Client: What surface does this nanobody cover on its target, a bacterial ASCH domain-containing protein?

Consultant: A patch of helices, strands and loops, mixing hydrophobic and charged side chains. Every structure and outcome here is computed, with no affinity measured.

Client: These are the starting sequences, each numbered sequentially rather than by an antibody scheme.

Target: MQNYPEKTCSIDRLVTHTKLVEAALAGKKTQQRRNGVYGYPNEEFELEGVTFVITDLKQERLGDMTDVEAQAEGYPTLAMYKDLILRMHAGMKWDDDGVAWVHSFAIK

Binder: EVQLVESGGGLVQAGESLRLSCAASGSISSYYKVGWYRQPPGKQREGVAAILKDGTLEYAESVKGRFAISKANAKNTVYLQMNSLRPEDTAVYYCKVGRSFVAYWGQGTQVTVSS

Predicted structure:
């Protein structure tokens, strides 16, 4: 049995931005990275009345991301993903050494 | 929003010690990783020492037993005690605090170790 750390936020907060919710509903967004655990495998959550299930939870180094991981997040390229995050965090730089909890999910 | 200012660098002889300080303009206790990196002349920046949020200490193999990292959350300050310095420790030393996918970096402080 996997021994995950305690959640740092509610699973209902996993995907909140309107455009990312739209991407998840369209099947384009299949992952959400957070600095902590919001949900465990097999937990369910709803986006606009549609039920999703967490299918995997793992840690990944941010410096290992490629366009593939950015597309799973709902962005066309890694450059666009990084640019949006940097715009929200004035004065900060992308941290290749950072580690994120990757929540994979699908429509139930 | 958090600014980091390093101090304590300088020119020293091999075998001597220096203590670097990194003063943050805001709280560092919530960051998942705080630490020190260095950039030797003509080389890429490399990790030196870090403190994880759970208190775990990490050191580059080349500095284990000689360097010690610590922090004072109440003072928003990170320290690096550097003992038994060697010429290969010559570098610009940077303080870093990491949150989520991004980090704040200081401007760096020069450490030069002459033989």

Each round makes binder swaps in the running best. Is complex formation favoured by p.Lys96Asn?

Consultant: Disfavoured, in the prediction. Lys96 in CDR3 forms a salt bridge with target Asp95. Asparagine yields no reliable pose, plausibly because it lacks the charge and reach.

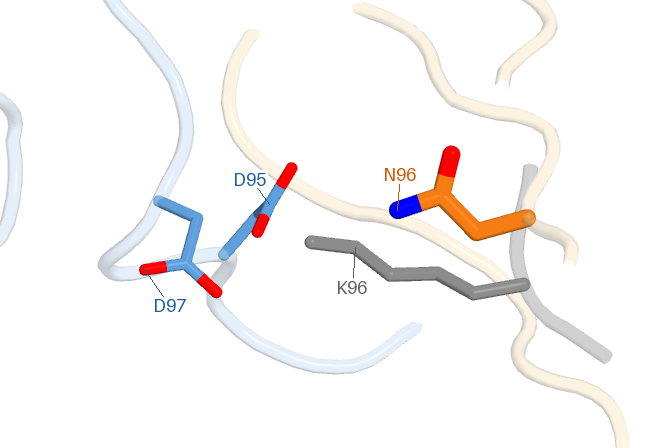
The p.Lys96Asn swap near target Asp95 and Asp97, with the old side chain gray, the new orange and target residues blue. Each close-up shows one of several predicted models, with close polar atoms joined by dashes; a bond that most other predictions lack is treated as absent in the text.

Client: Is p.Phe101Leu + p.Val102Trp a downgrade from the running best?

Consultant: Yes, a predicted downgrade. In CDR3, Phe101 nestles among target Arg33, Arg34, Leu62, Ile85, Trp94 and Ala100, while Val102 meets target His89, Met92 and Lys93. The variant cannot be placed confidently, and either swap could be responsible.

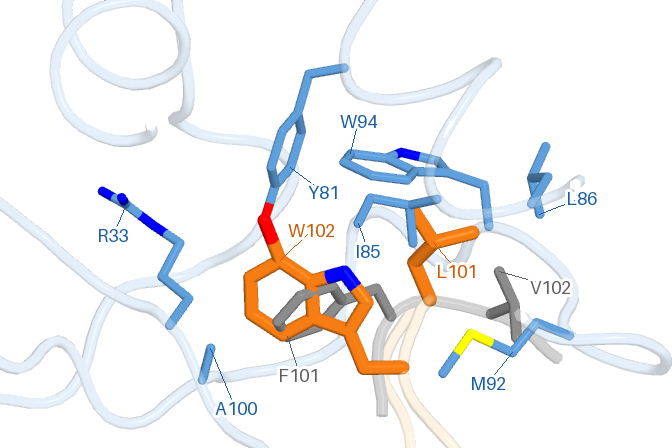
The p.Phe101Leu + p.Val102Trp swaps near target Ile85, Met92 and Trp94.

Client: Does p.Ala103His sacrifice predicted binding strength?

Consultant: Yes, modelled strength falls, and the pose becomes uncertain. Binder Ala103 lies against target Asp95 and hydrogen-bonds backbone to backbone with target Lys93. A bulky ring may disturb that close pairing.

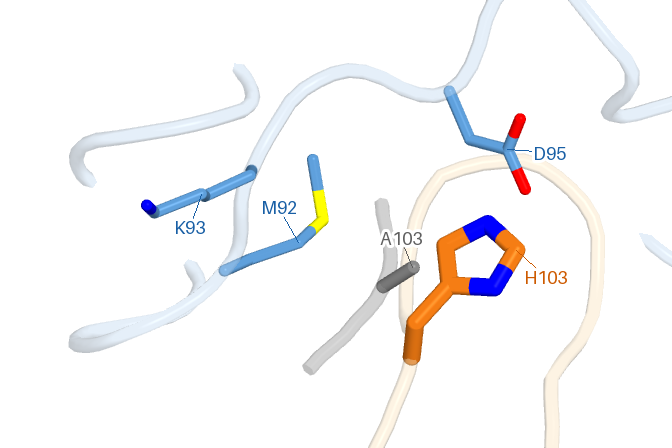
The p.Ala103His swap near target Met92, Lys93 and Asp95.

Client: How would you classify the effect of p.Gly98Ser on predicted affinity?

Consultant: Enhancing, as computed, so it becomes the running best. Binder Gly98 has no consistent contact, and serine only grazes target Asp95. Nearby, binder Ser100 gains a backbone hydrogen bond to target Asn35 and contact with target His89, while Phe101 trades target Ile85 for Asn35. Serine may help by settling the loop.

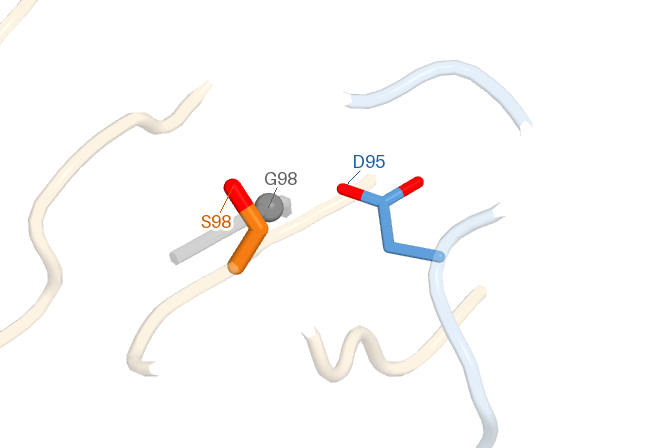
The p.Gly98Ser swap beside target Asp95.

Client: Would p.Ser98Tyr be expected to raise or lower binding?

Consultant: It is predicted to lower it sharply. No dependable pose emerges, suggesting that the space beside target Asp95 fits serine but not a large ring.

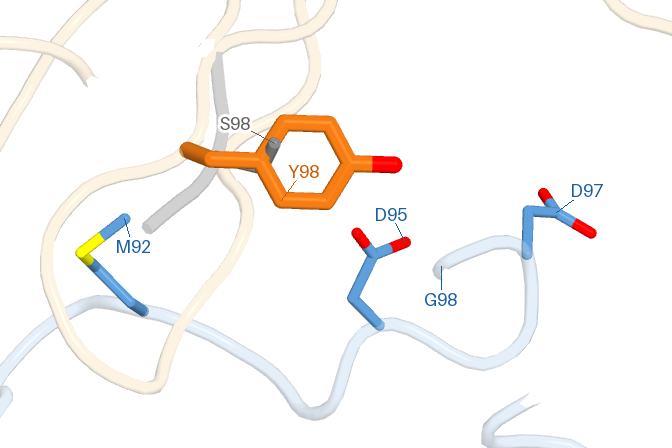
The p.Ser98Tyr variant laid onto the earlier pose, near target Met92 and Asp95.

Client: Does modelled binding rise after p.Phe101Ser?

Consultant: No, predicted binding falls steeply, with no trustworthy pose. Serine presumably leaves empty the hydrophobic pocket around target Leu62 and Trp94.

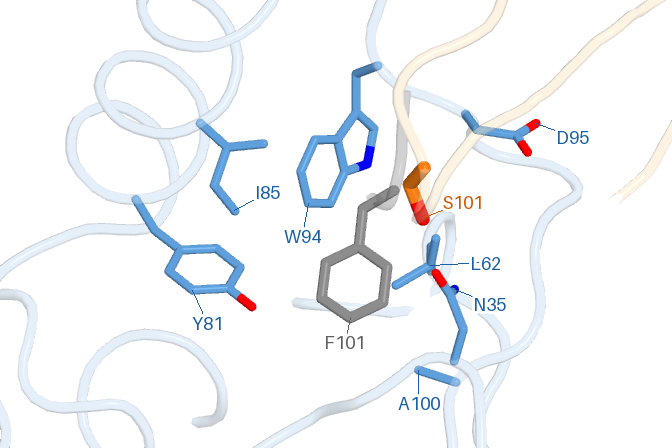
The p.Phe101Ser variant laid onto the earlier pose, near target Leu62, Ile85 and Trp94.

Client: Is complex formation favoured by p.Val102Trp alone?

Consultant: Strongly disfavoured in the model, which finds no convincing pose. Valine now fits against target Leu86, His89, Met92 and Lys93, where tryptophan is probably too big. This swap could suffice to explain the earlier pair's loss.

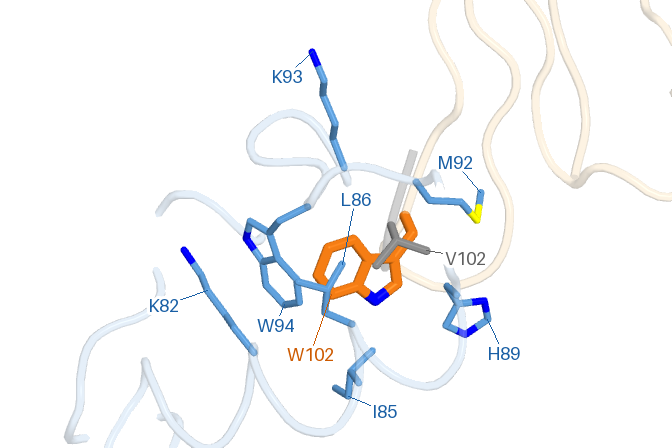
The p.Val102Trp swap near target Leu86, His89 and Met92.

Client: Should p.Arg99Gly + p.Ser100Gly count as a downgrade?

Consultant: Yes, a computed downgrade. Binder Arg99 only brushes the target, but Ser100 holds target Asn35 and His89. Both glycines make glancing contacts. Phe101 regains target Ile85, while binder Tyr32 loses target Asn35 and Val102 loses target Leu86. Adjacent glycines may leave CDR3 too flexible.

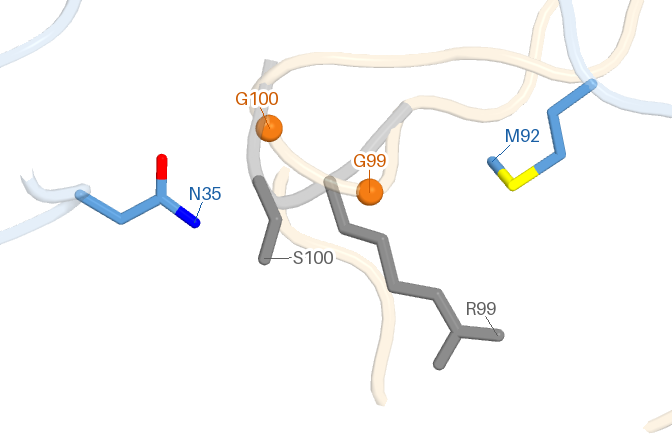
The p.Arg99Gly + p.Ser100Gly swaps near target Asn35 and Met92, with the old binder laid onto the new pose.

Client: Does p.Arg99Leu cost computed binding strength?

Consultant: No, predicted strength improves, and the swap is kept. Leucine rests against target His89 and Met92, which arginine merely skims, so a nonpolar side chain seems better suited. Phe101 trades target Asn35 back for Ile85, while Ser100 loses its backbone bond to Asn35 and its His89 contact.

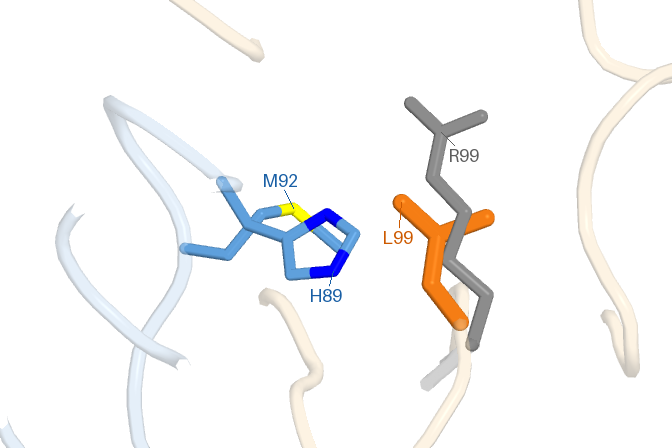
The p.Arg99Leu swap beside target His89 and Met92.

Client: Is p.Tyr32Gly + p.Ser100Arg enhancing, neutral or detrimental?

Consultant: Severely detrimental, by prediction. Tyr32 in CDR1 leans on target Asn35, to which Ser100 still makes a hydrogen bond. Glycine loses contact, and arginine only grazes target Asn35 and His89. Leu99 also leaves target Met92, although binder Tyr104 gains target Gly91 and Met92. Loosening the hold on Asn35 may explain the drop.

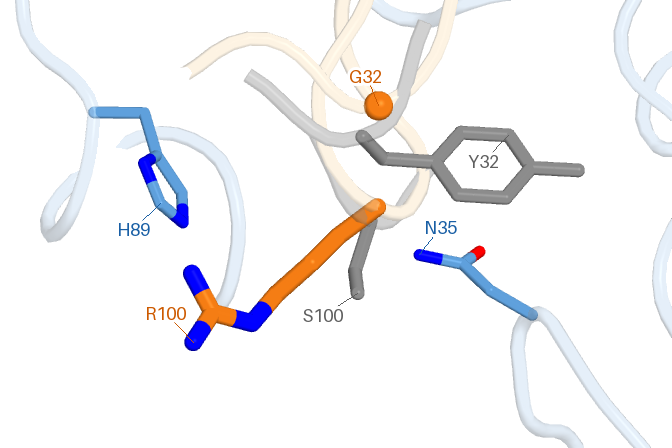
The p.Tyr32Gly + p.Ser100Arg swaps near target Asn35 and His89.

Client: Which way would p.Tyr32Arg + p.Phe101Tyr be expected to move binding?

Consultant: Down, most likely. Arg32 scarcely reaches target Asn35. Tyr101 stays in the pocket, hydrogen-bonding to the target Arg33 backbone and meeting target Tyr81, but loses target Arg34 and Ala100. The new bond does not guarantee a gain, though neither swap is isolated.

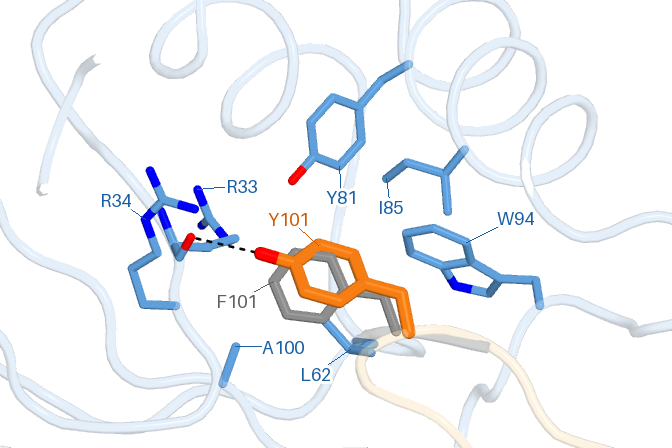
The p.Phe101Tyr swap among target Arg33, Tyr81 and Trp94.

Client: Does predicted binding rise with p.Phe101Gln + p.Ala103Lys?

Consultant: No, modelled binding drops greatly, and placement is unreliable. Glutamine replaces the pocket-filling ring with a polar group, and lysine adds bulk where the backbone pairs with target Lys93. Either could hurt.

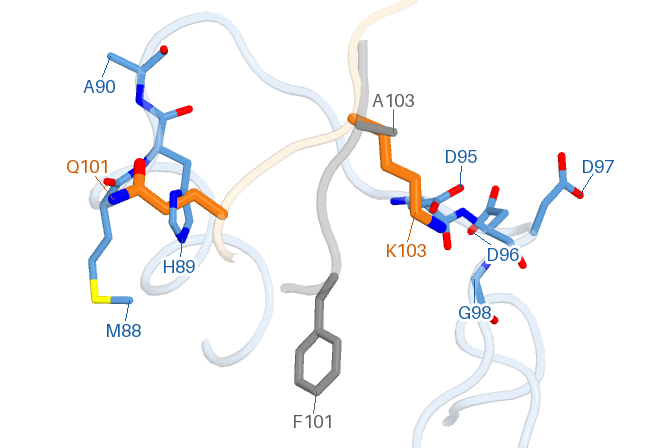
The p.Phe101Gln + p.Ala103Lys variant laid onto the earlier pose, near target His89 and Asp95.

Client: Does p.Val97Ile + p.Phe101Asp favour the complex?

Consultant: It is predicted to disfavour it heavily, with no credible pose. Binder Val97 only brushes target Met92. Putting a charge in Phe101's largely hydrophobic pocket seems the likelier problem, but the swaps come together.

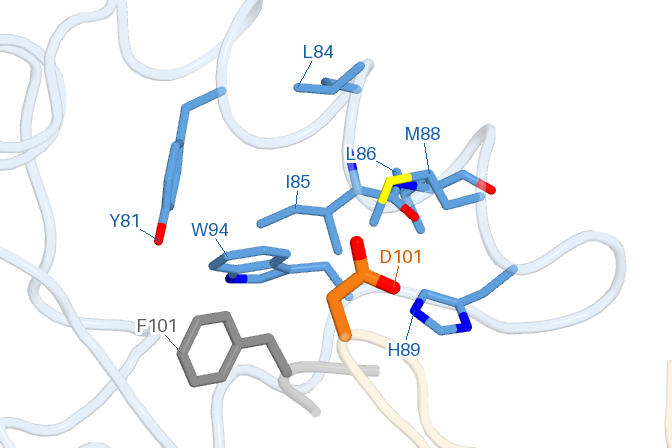
The p.Phe101Asp swap laid onto the earlier pose, near target Tyr81, Ile85 and Trp94.

Client: Is p.Ser98Asp a step down from the running best?

Consultant: Yes, a large predicted step down, without a settled pose. Serine sits beside target Asp95, which would probably repel another carboxylate.

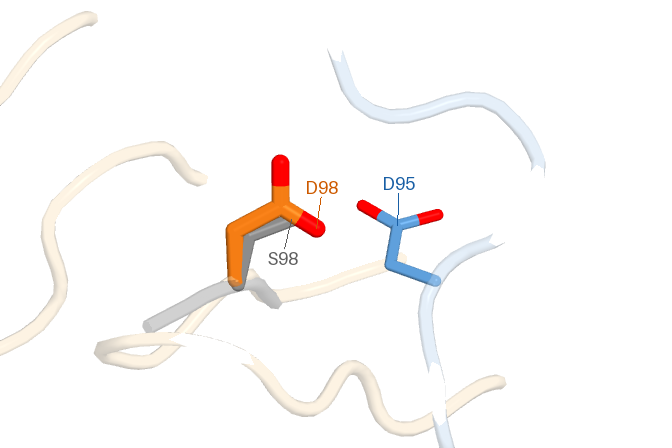
The p.Ser98Asp variant laid onto the earlier pose, beside target Asp95.

Client: Does p.Tyr32His + p.Phe101His give up modelled binding strength?

Consultant: No, computed strength is about the same, so the running best stands. His32 keeps the contact with target Asn35. His101 retains the backbone pairing with target Asp95 and much of the pocket, losing target Arg34 and Ala100 but hydrogen-bonding to target Tyr81. Flat rings apparently can substitute here.

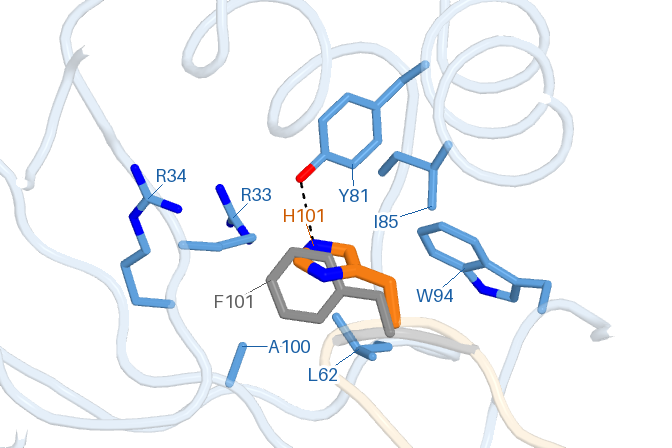
The p.Phe101His swap among target Leu62, Tyr81 and Trp94.

Client: How would you classify p.Tyr32Arg + p.Ser100Thr?

Consultant: Enhancing for predicted affinity, and both carry forward. Arg32 now hydrogen-bonds to the target Asn35 backbone, while Thr100 presses against Asn35 in place of serine's hydrogen bond. Binder Tyr37 gains contact with target Asp97, Lys96 adds a salt bridge to it, and Ser98 hydrogen-bonds to target Asp95. Arg32 also appears in a losing pair, so its value may depend on its partner.

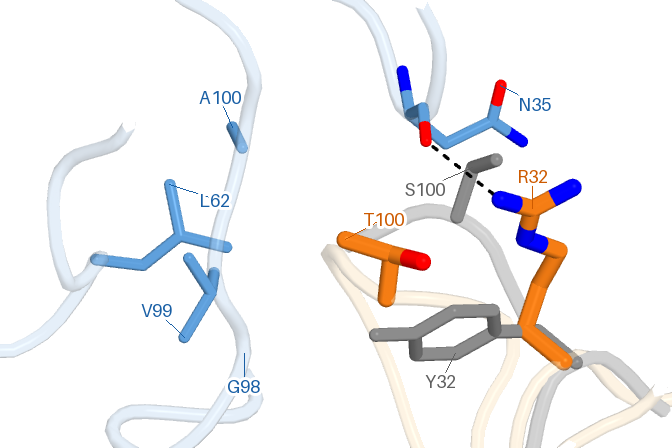
The p.Tyr32Arg + p.Ser100Thr swaps near target Asn35 and Gly98, with the old binder laid onto the new pose.

Client: Would p.Ser30Ile + p.Leu52Asp be expected to raise or lower binding?

Consultant: It is predicted to raise it, making a new running best. Neither CDR1 position 30 nor CDR2 position 52 touches the target consistently, before or after, so contacts do not explain the gain.

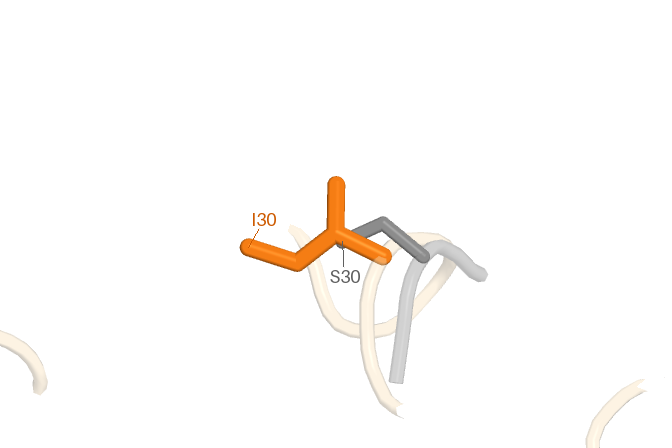
The p.Ser30Ile swap, with no target residue close enough to draw.

Client: Does computed binding rise after p.Tyr31Ile + p.Leu99Ile?

Consultant: No, predicted binding plunges, and the pose is doubtful. Binder Tyr31 skims target Met92, and Leu99 rests on it. Isoleucine's branching near the backbone might spoil that fit, but either swap could be the cause.

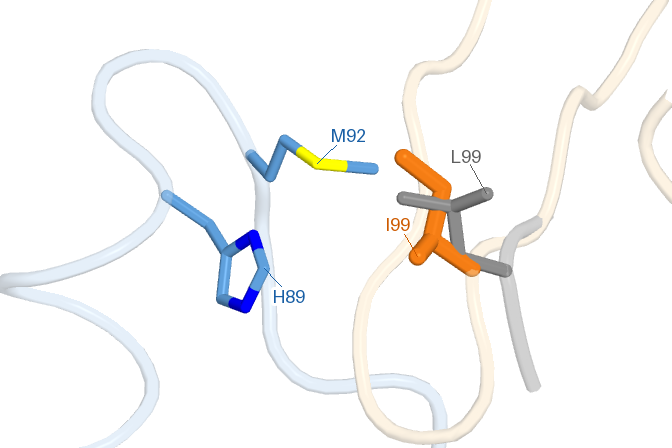
The p.Leu99Ile swap near target His89 and Met92.

Client: Is complex formation favoured by p.Phe101Lys?

Consultant: Strongly disfavoured, as modelled. The binder adopts a different pose, with lysine out of the pocket and just grazing target Glu48. The pocket seems ill suited to a charge.

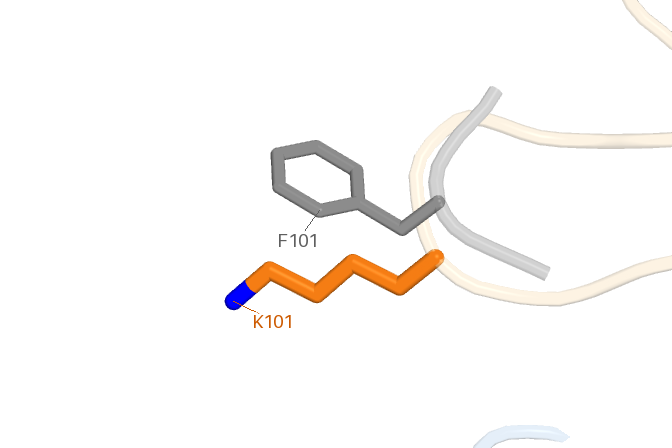
The p.Phe101Lys swap with the old binder laid onto the new pose and no target residue close enough to draw.

Client: Which design comes out best overall?

Consultant: The one carrying p.Ser30Ile + p.Tyr32Arg + p.Leu52Asp + p.Gly98Ser + p.Arg99Leu + p.Ser100Thr. Its interface is confidently modelled, and it is predicted to bind far better than the start.

Final design: EVQLVESGGGLVQAGESLRLSCAASGSISIYRKVGWYRQPPGKQREGVAAIDKDGTLEYAESVKGRFAISKANAKNTVYLQMNSLRPEDTAVYYCKVSLTFVAYWGQGTQVTVSS

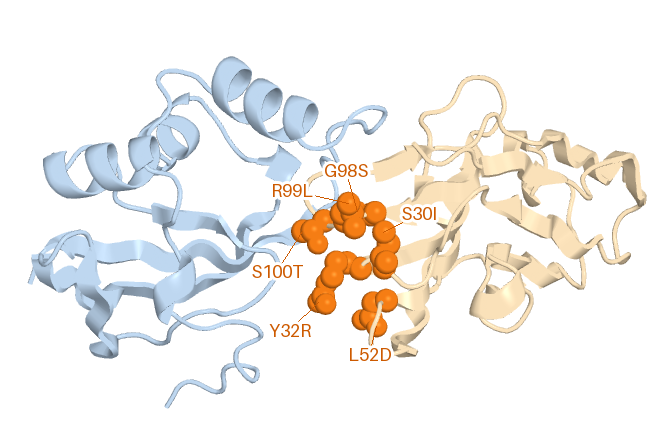
The final complex, with the target pale blue, the binder pale orange and changed side chains as orange spheres.

Client: So what does this target want from a binder?

Consultant: The predictions favour a CDR3 whose backbone pairs with target Lys93 and Asp95, with a flat ring at binder 101 in the pocket around target Leu62, Ile85 and Trp94. Phenylalanine serves well, and histidine ties in a paired swap. They favour binder Lys96 and Ser98 facing the target's acidic Asp95 and Asp97 loop, Leu99 on target Met92, and compact Val102 and Ala103. Thr100 against target Asn35, introduced together with Arg32, also fares well.

They disfavour small or charged side chains at binder 101, bulk at 98, 102 or 103, an acid at 98, paired glycines at 99 and 100, and losing the lysine at 96.